# Side-chain replacements in a minibinder against a bacterial TOBE domain protein

The target was a bacterial TOBE domain protein.

Target sequence: MISGSVTRQGIYADKKDICELYIDKDCSHYLPHEHGKKKIININIGTKTYEAGVHETKEGVVWISSVLYERNQKKVKARLVDALAAIGLRKGDPVKIKLNNDGIFSVVR

Starting minibinder sequence: SEEVEVMDQMEDLFEQARALGIDAQELARLGRELVDRMSSLSERERRRFVRRQRRFRRELIAALDAGDRERIRRILRRMDRYFERLGQ

All structures and binding outcomes described here were computed by a model, and none was measured.

## A19L

A19, in the binder's first helix, made a backbone hydrogen bond to target H35. With leucine there, the candidate ranked worse than the starting sequence and could not be placed reliably on the target. Leucine offers the same backbone groups as alanine, so its extra bulk was the likelier problem.

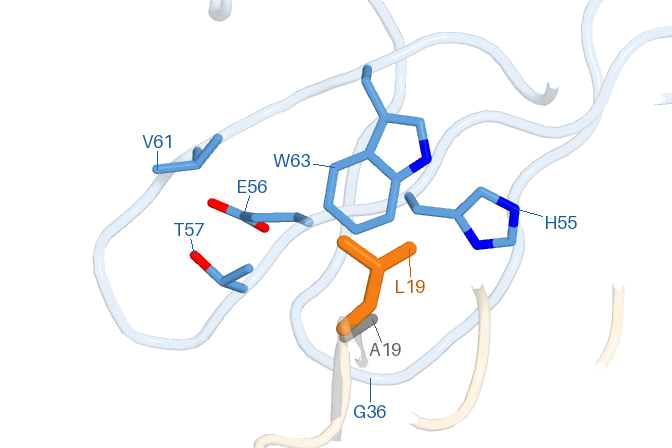
A19L overlaid on the parent's pose near target G36, H55 and W63, with the old side chain gray, the new one orange and target residues blue. Dashes in these pictures mark polar contacts in a single prediction; the discussion ignores those that don't recur across predictions.

## R18F

Binder R18, also in helix 1, formed a salt bridge with target E20, hydrogen-bonded to Y22 and lay against W63. The predicted effect of phenylalanine was negative, and the binding mode became uncertain. An aromatic ring might pack against tryptophan, but it could supply neither of arginine's polar interactions.

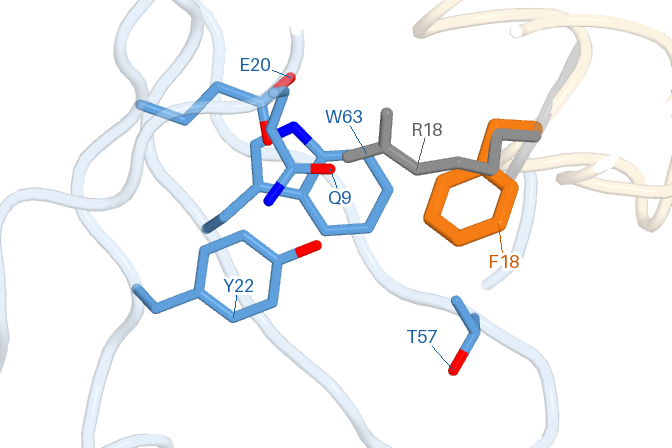
R18F overlaid on the parent's pose beside target E20, Y22 and W63.

## D12E

In helix 1, binder D12 paired with target K38 and hydrogen-bonded to S65. Lengthening it to glutamate was predicted to be advantageous, and this candidate became the parent sequence.

E12 kept the K38 salt bridge and, in place of the S65 bond, packed against target V67 and hydrogen-bonded to Y69. Binder D8 also gained a salt bridge with target K77. The extra methylene probably extended the side chain's reach while preserving a useful charge.

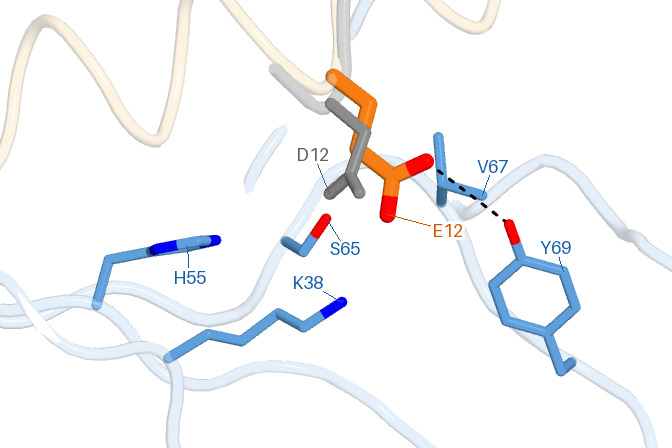
D12E with target K38, S65, V67 and Y69.

## E15K

Binder E15, in helix 1, hydrogen-bonded to target W63, S65 and S66, including the S66 backbone, while sitting close to the like-charged E20. The lysine candidate ranked far worse and had no dependable pose. Although a positive charge might have suited target E20, lysine cannot accept hydrogen bonds as a carboxylate does, and that loss probably mattered more.

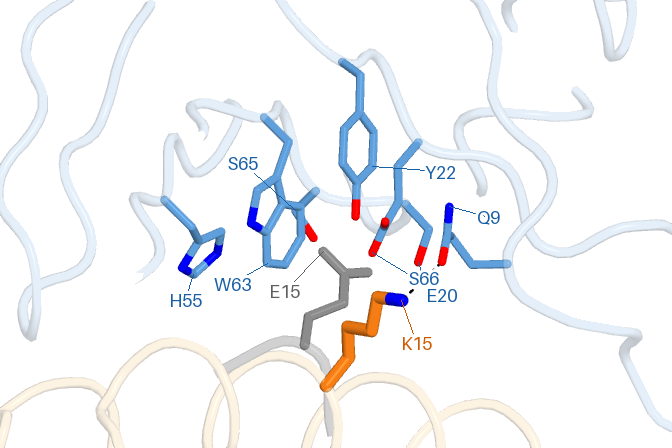
E15K with target E20, W63, S65 and S66.

## M7E

M7, earlier in the binder's first helix, rested against target A13. Glutamate had a positive predicted effect and joined D12E in the parent sequence.

E7 still touched A13, added packing against target Y12 and hydrogen-bonded to the A13 backbone. That bond to an exposed loop plausibly outweighed the packing lost by binder D8, V35 and M38.

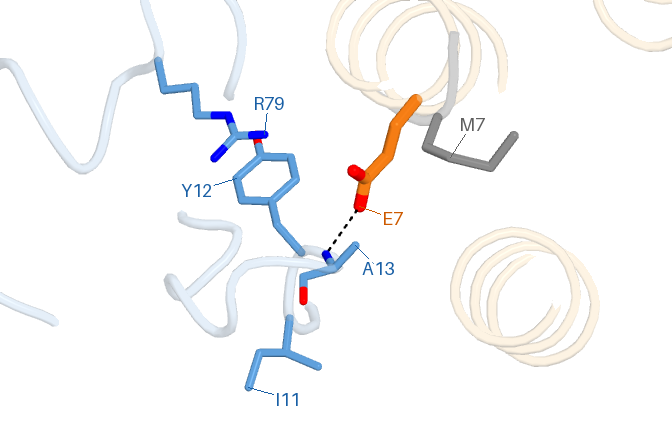
M7E with target Y12, A13 and R79.

## E15M

Besides its hydrogen bonds to target W63, S65 and S66, binder E15 now packed against E20, H55 and S65. Methionine was predicted to be severely damaging, and no convincing complex emerged. A side chain of similar length without the carboxylate was apparently not enough, even though it removed the like charge near target E20.

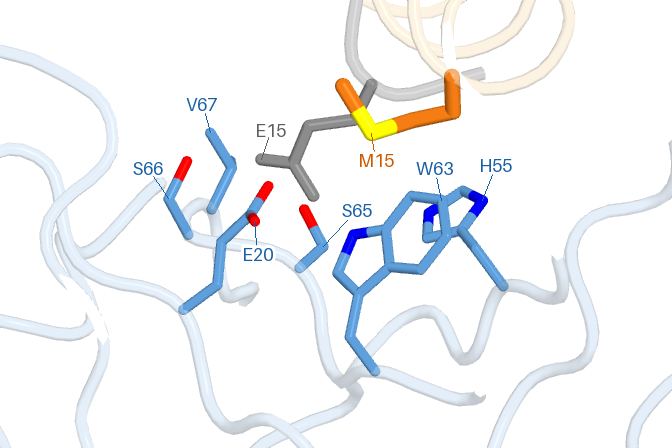
E15M with target H55, W63, S65 and S66.

## R18Q

This replacement put glutamine at binder R18, the partner of target E20, Y22 and W63. The candidate ranked far below the parent sequence, with its position on the target unresolved. Glutamine can donate hydrogen bonds, but it is shorter and neutral, which suggested that arginine's reach or charge was needed.

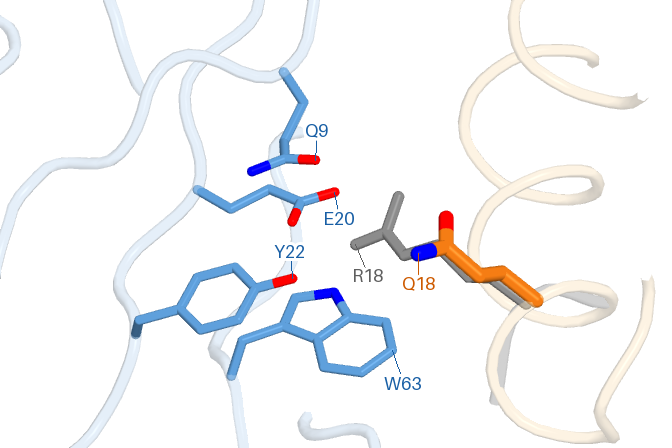
R18Q overlaid on the parent's pose beside target E20, Y22 and W63.

## D8R

Binder D8, in helix 1, formed salt bridges with target K77 and R79. Reversing its charge had a strongly negative predicted effect and left no trustworthy pose. Arginine would have brought a large positive group to an already positive patch, probably turning attraction into repulsion.

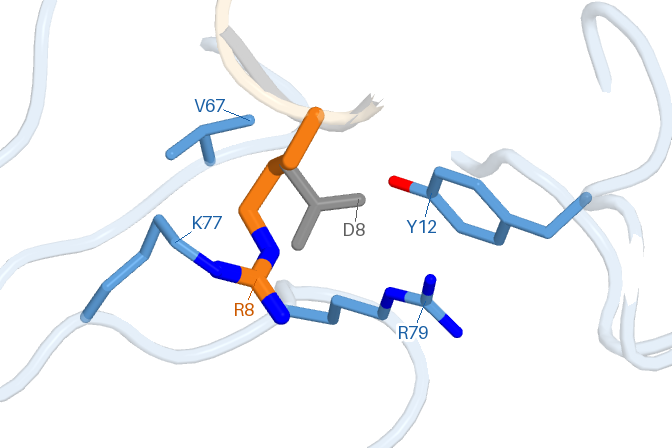
D8R overlaid on the parent's pose near target K77 and R79.

## E15G

Glycine removed the binder side chain that hydrogen-bonded to target W63, S65 and S66. This candidate ranked much worse, and the model could not settle on a complex. Losing those bonds was the likely cause, perhaps compounded by glycine's tendency to loosen helices.

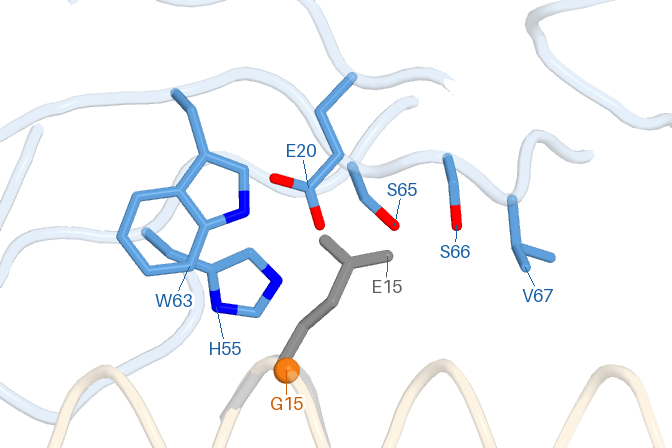
E15G overlaid on the parent's pose beside target W63, S65 and S66.

## E11I

Binder E11, in helix 1, packed against target I18 and lay near the negative charge of target E20. Isoleucine was predicted to be highly advantageous, and the parent sequence now carried M7E/E11I/D12E.

The new side chain kept the I18 contact without the like-charge pairing. Elsewhere, binder E5 gained packing and a backbone hydrogen bond at target V76, and binder D8 packed against target V67. A hydrophobic residue probably suited I18 better while relieving repulsion from E20.

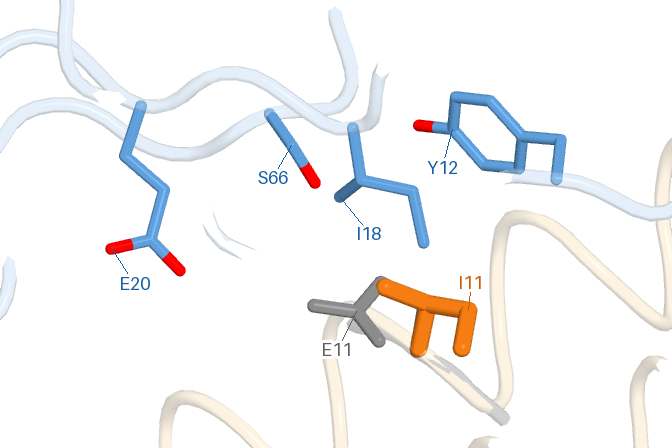
E11I with target Y12, I18 and E20.

## A28R

A28, in the binder's second helix, had no stable contact with the target. Arginine was predicted to be tolerated, ranking about level with the parent sequence, which was kept. It made no lasting contact either, as would be expected for a position away from the interface.

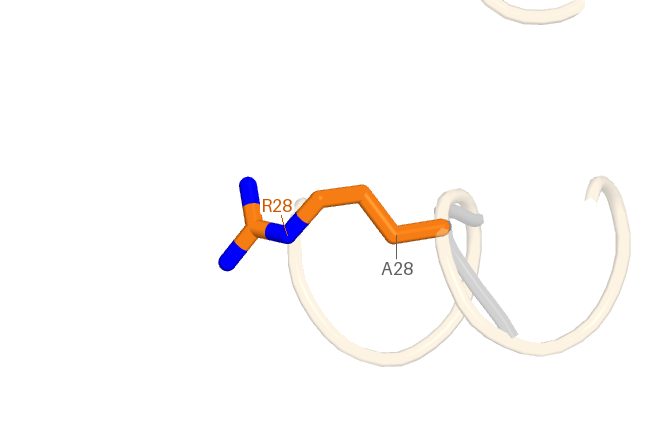
A28R, with no target residue near enough to be drawn.

## E12Y

In this parent sequence, binder E12 formed a salt bridge with target K38, hydrogen-bonded to S65 and Y69, and packed against S65, V67 and Y69. The tyrosine candidate ranked worse.

Its ring touched all of those target residues, and it hydrogen-bonded to target Q73. However, the salt bridge and the original hydrogen bonds disappeared, as did the bond from binder E15 to target S65. Broad packing apparently could not make up for those polar interactions.

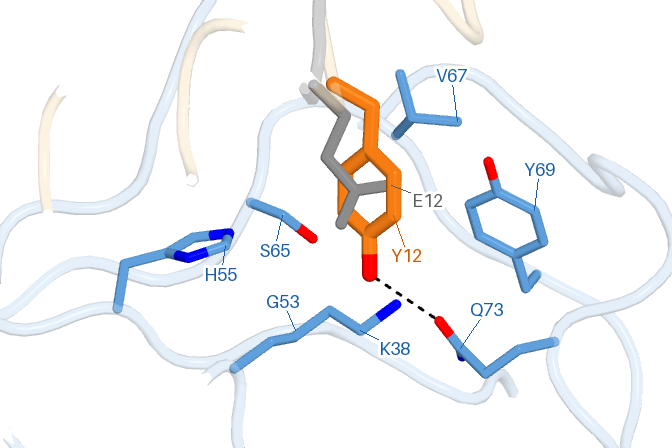
E12Y with target K38, S65, V67, Y69 and Q73.

## R18E

Binder R18 still engaged target E20, Y22 and W63 when it was exchanged for glutamate. The predicted effect was strongly negative, with no reliable binding mode. An acid facing E20 would repel it, and the phenylalanine and glutamine candidates had already suggested that losing arginine was costly in itself.

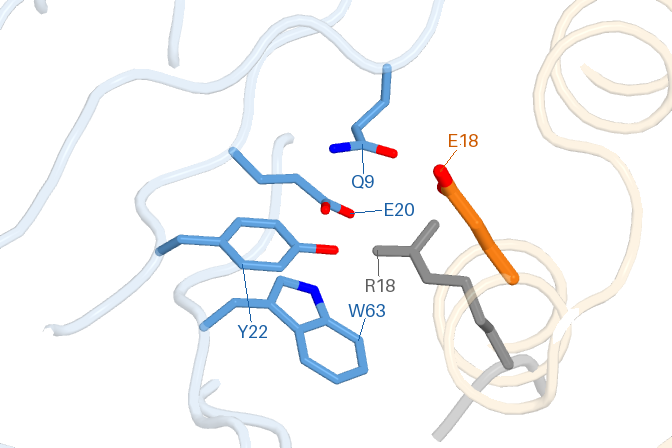
R18E with target E20, Y22 and W63.

## E5F

Near the start of helix 1, binder E5 packed against target V76 and hydrogen-bonded to its backbone. Phenylalanine was predicted to be damaging. The ring lay against target K75 and V76 but could not keep the hydrogen bond, and binder S39 lost contact with target A13. This loop seemed to favor a polar partner over added hydrophobic surface.

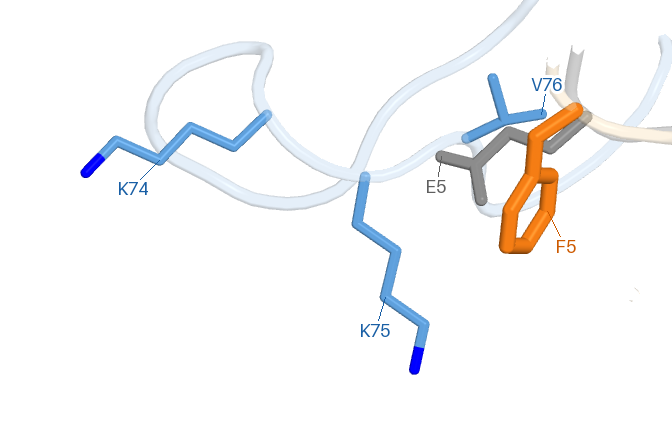
E5F with target K74, K75 and V76.

## E12Q

Glutamine preserved the shape of binder E12 while removing the charge that paired with target K38. The candidate ranked far worse than the parent sequence.

Q12 retained packing against target V67 and the hydrogen bond to Y69, but lost K38 and S65. Binder E5 shifted from target V76 to K77, and binder E7 lost a salt bridge it had by then formed with target R79. Since both neutral replacements at position 12 ranked worse, the charge probably helped anchor the helix.

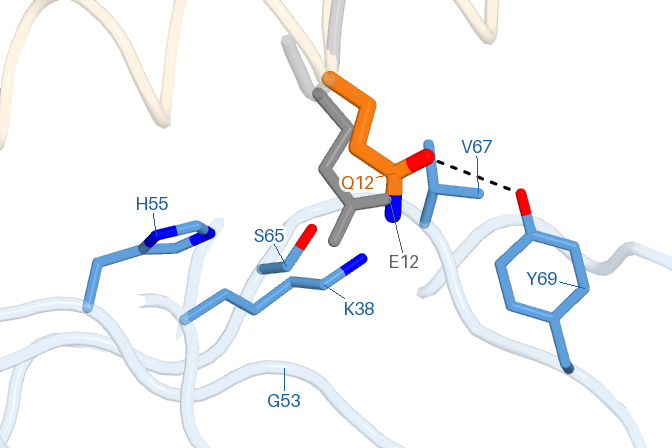
E12Q with target K38, S65, V67 and Y69.

## E15P

Proline took the place of binder E15, which still hydrogen-bonded to target W63, S65 and S66. It was predicted to be very damaging, and the binder had no well-defined placement. Proline lacks the carboxylate and also interrupts a helix's backbone hydrogen bonding, so both effects may have contributed.

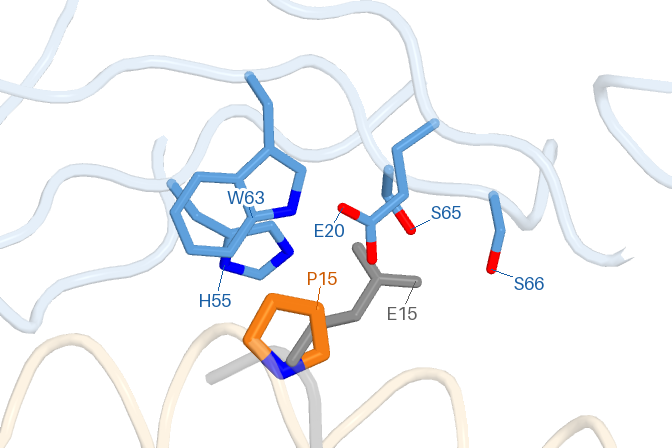
E15P overlaid on the parent's pose beside target W63, S65 and S66.

## E15G with M7E/E11I/D12E

Glycine was tried again at binder E15, whose bonds to target W63, S65 and S66 had persisted after E11I. The predicted effect was strongly negative here too.

This time a pose was obtained, but G15 only grazed target W63, while binder E5 and D8 moved from target V76 and V67 toward K77. The gain from isoleucine evidently did not make the E15 network dispensable.

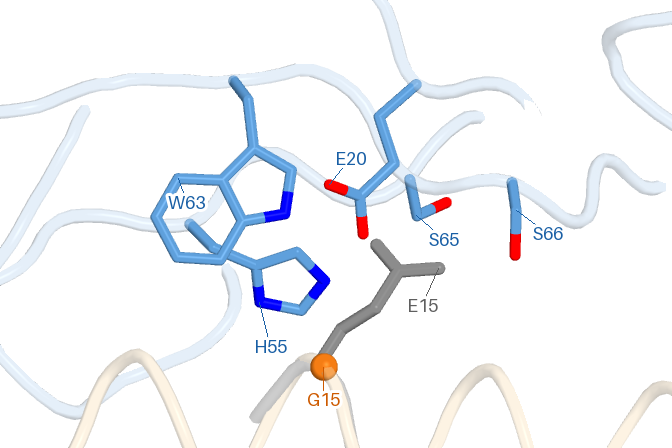
E15G with target H55, W63, S65 and S66.

## A19E

Binder A19 now made only glancing contacts with target H35, G36, H55 through K58, and W63. With glutamate, the candidate ranked much worse and yielded no credible pose. Together with A19L, this suggested little room for a larger side chain, and nearby target E56 may have added repulsion.

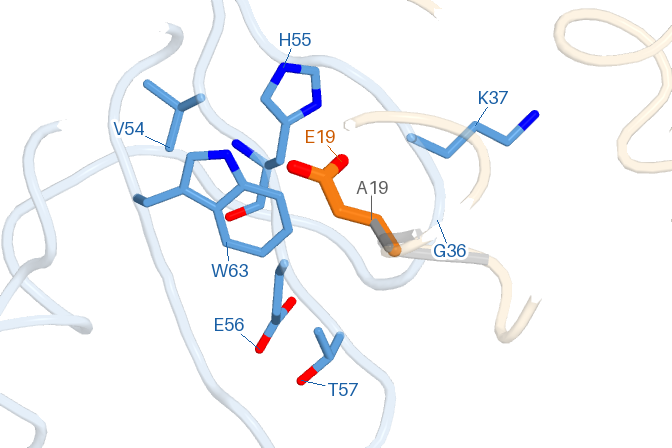
A19E overlaid on the parent's pose near target G36, H55, E56 and W63.

## The final design and the target's preferences

The best design carried M7E/E11I/D12E. It ranked far better than the starting sequence, and its interface was predicted with confidence.

Final sequence: SEEVEVEDQMIELFEQARALGIDAQELARLGRELVDRMSSLSERERRRFVRRQRRFRRELIAALDAGDRERIRRILRRMDRYFERLGQ

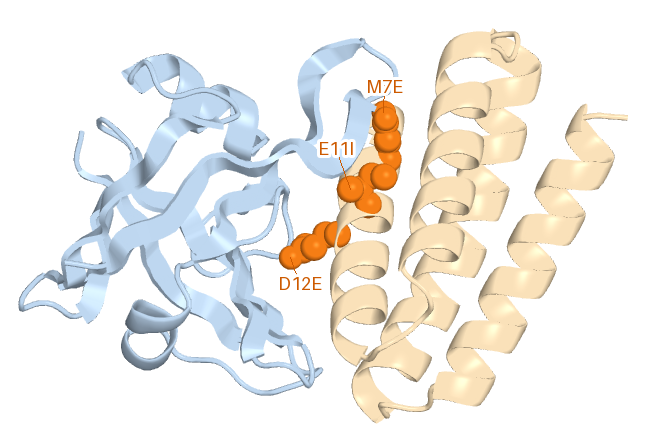
The final complex, with the target pale blue, the binder pale orange and the side chains changed from the start as orange spheres.

The predictions favored an interface carried mainly by the binder's first helix, with V35 and S39 of the second resting near target A13. At its center, binder position 15 needed glutamate to hydrogen-bond with target W63, S65 and S66, despite the neighboring E20. Position 18 needed arginine for target E20, Y22 and W63. Position 12 did best with glutamate, which combined the charge for target K38 with the reach for V67 and Y69.

Acidic side chains were also favored at binder positions 7 and 8, near target R79 and the A13 backbone, and at position 5, beside the V76 backbone. Position 11 preferred hydrophobic isoleucine against target I18, and position 19 did best as a small alanine.

The predictions argued against reversing the charges at binder positions 8, 15 and 18, neutralizing 12, 15 or 18, enlarging 19, or leaving an acid at 11. Aromatic rings at 5, 12 and 18 were disfavored as well, probably because packing could not replace the hydrogen bonds and salt bridges that this surface offered.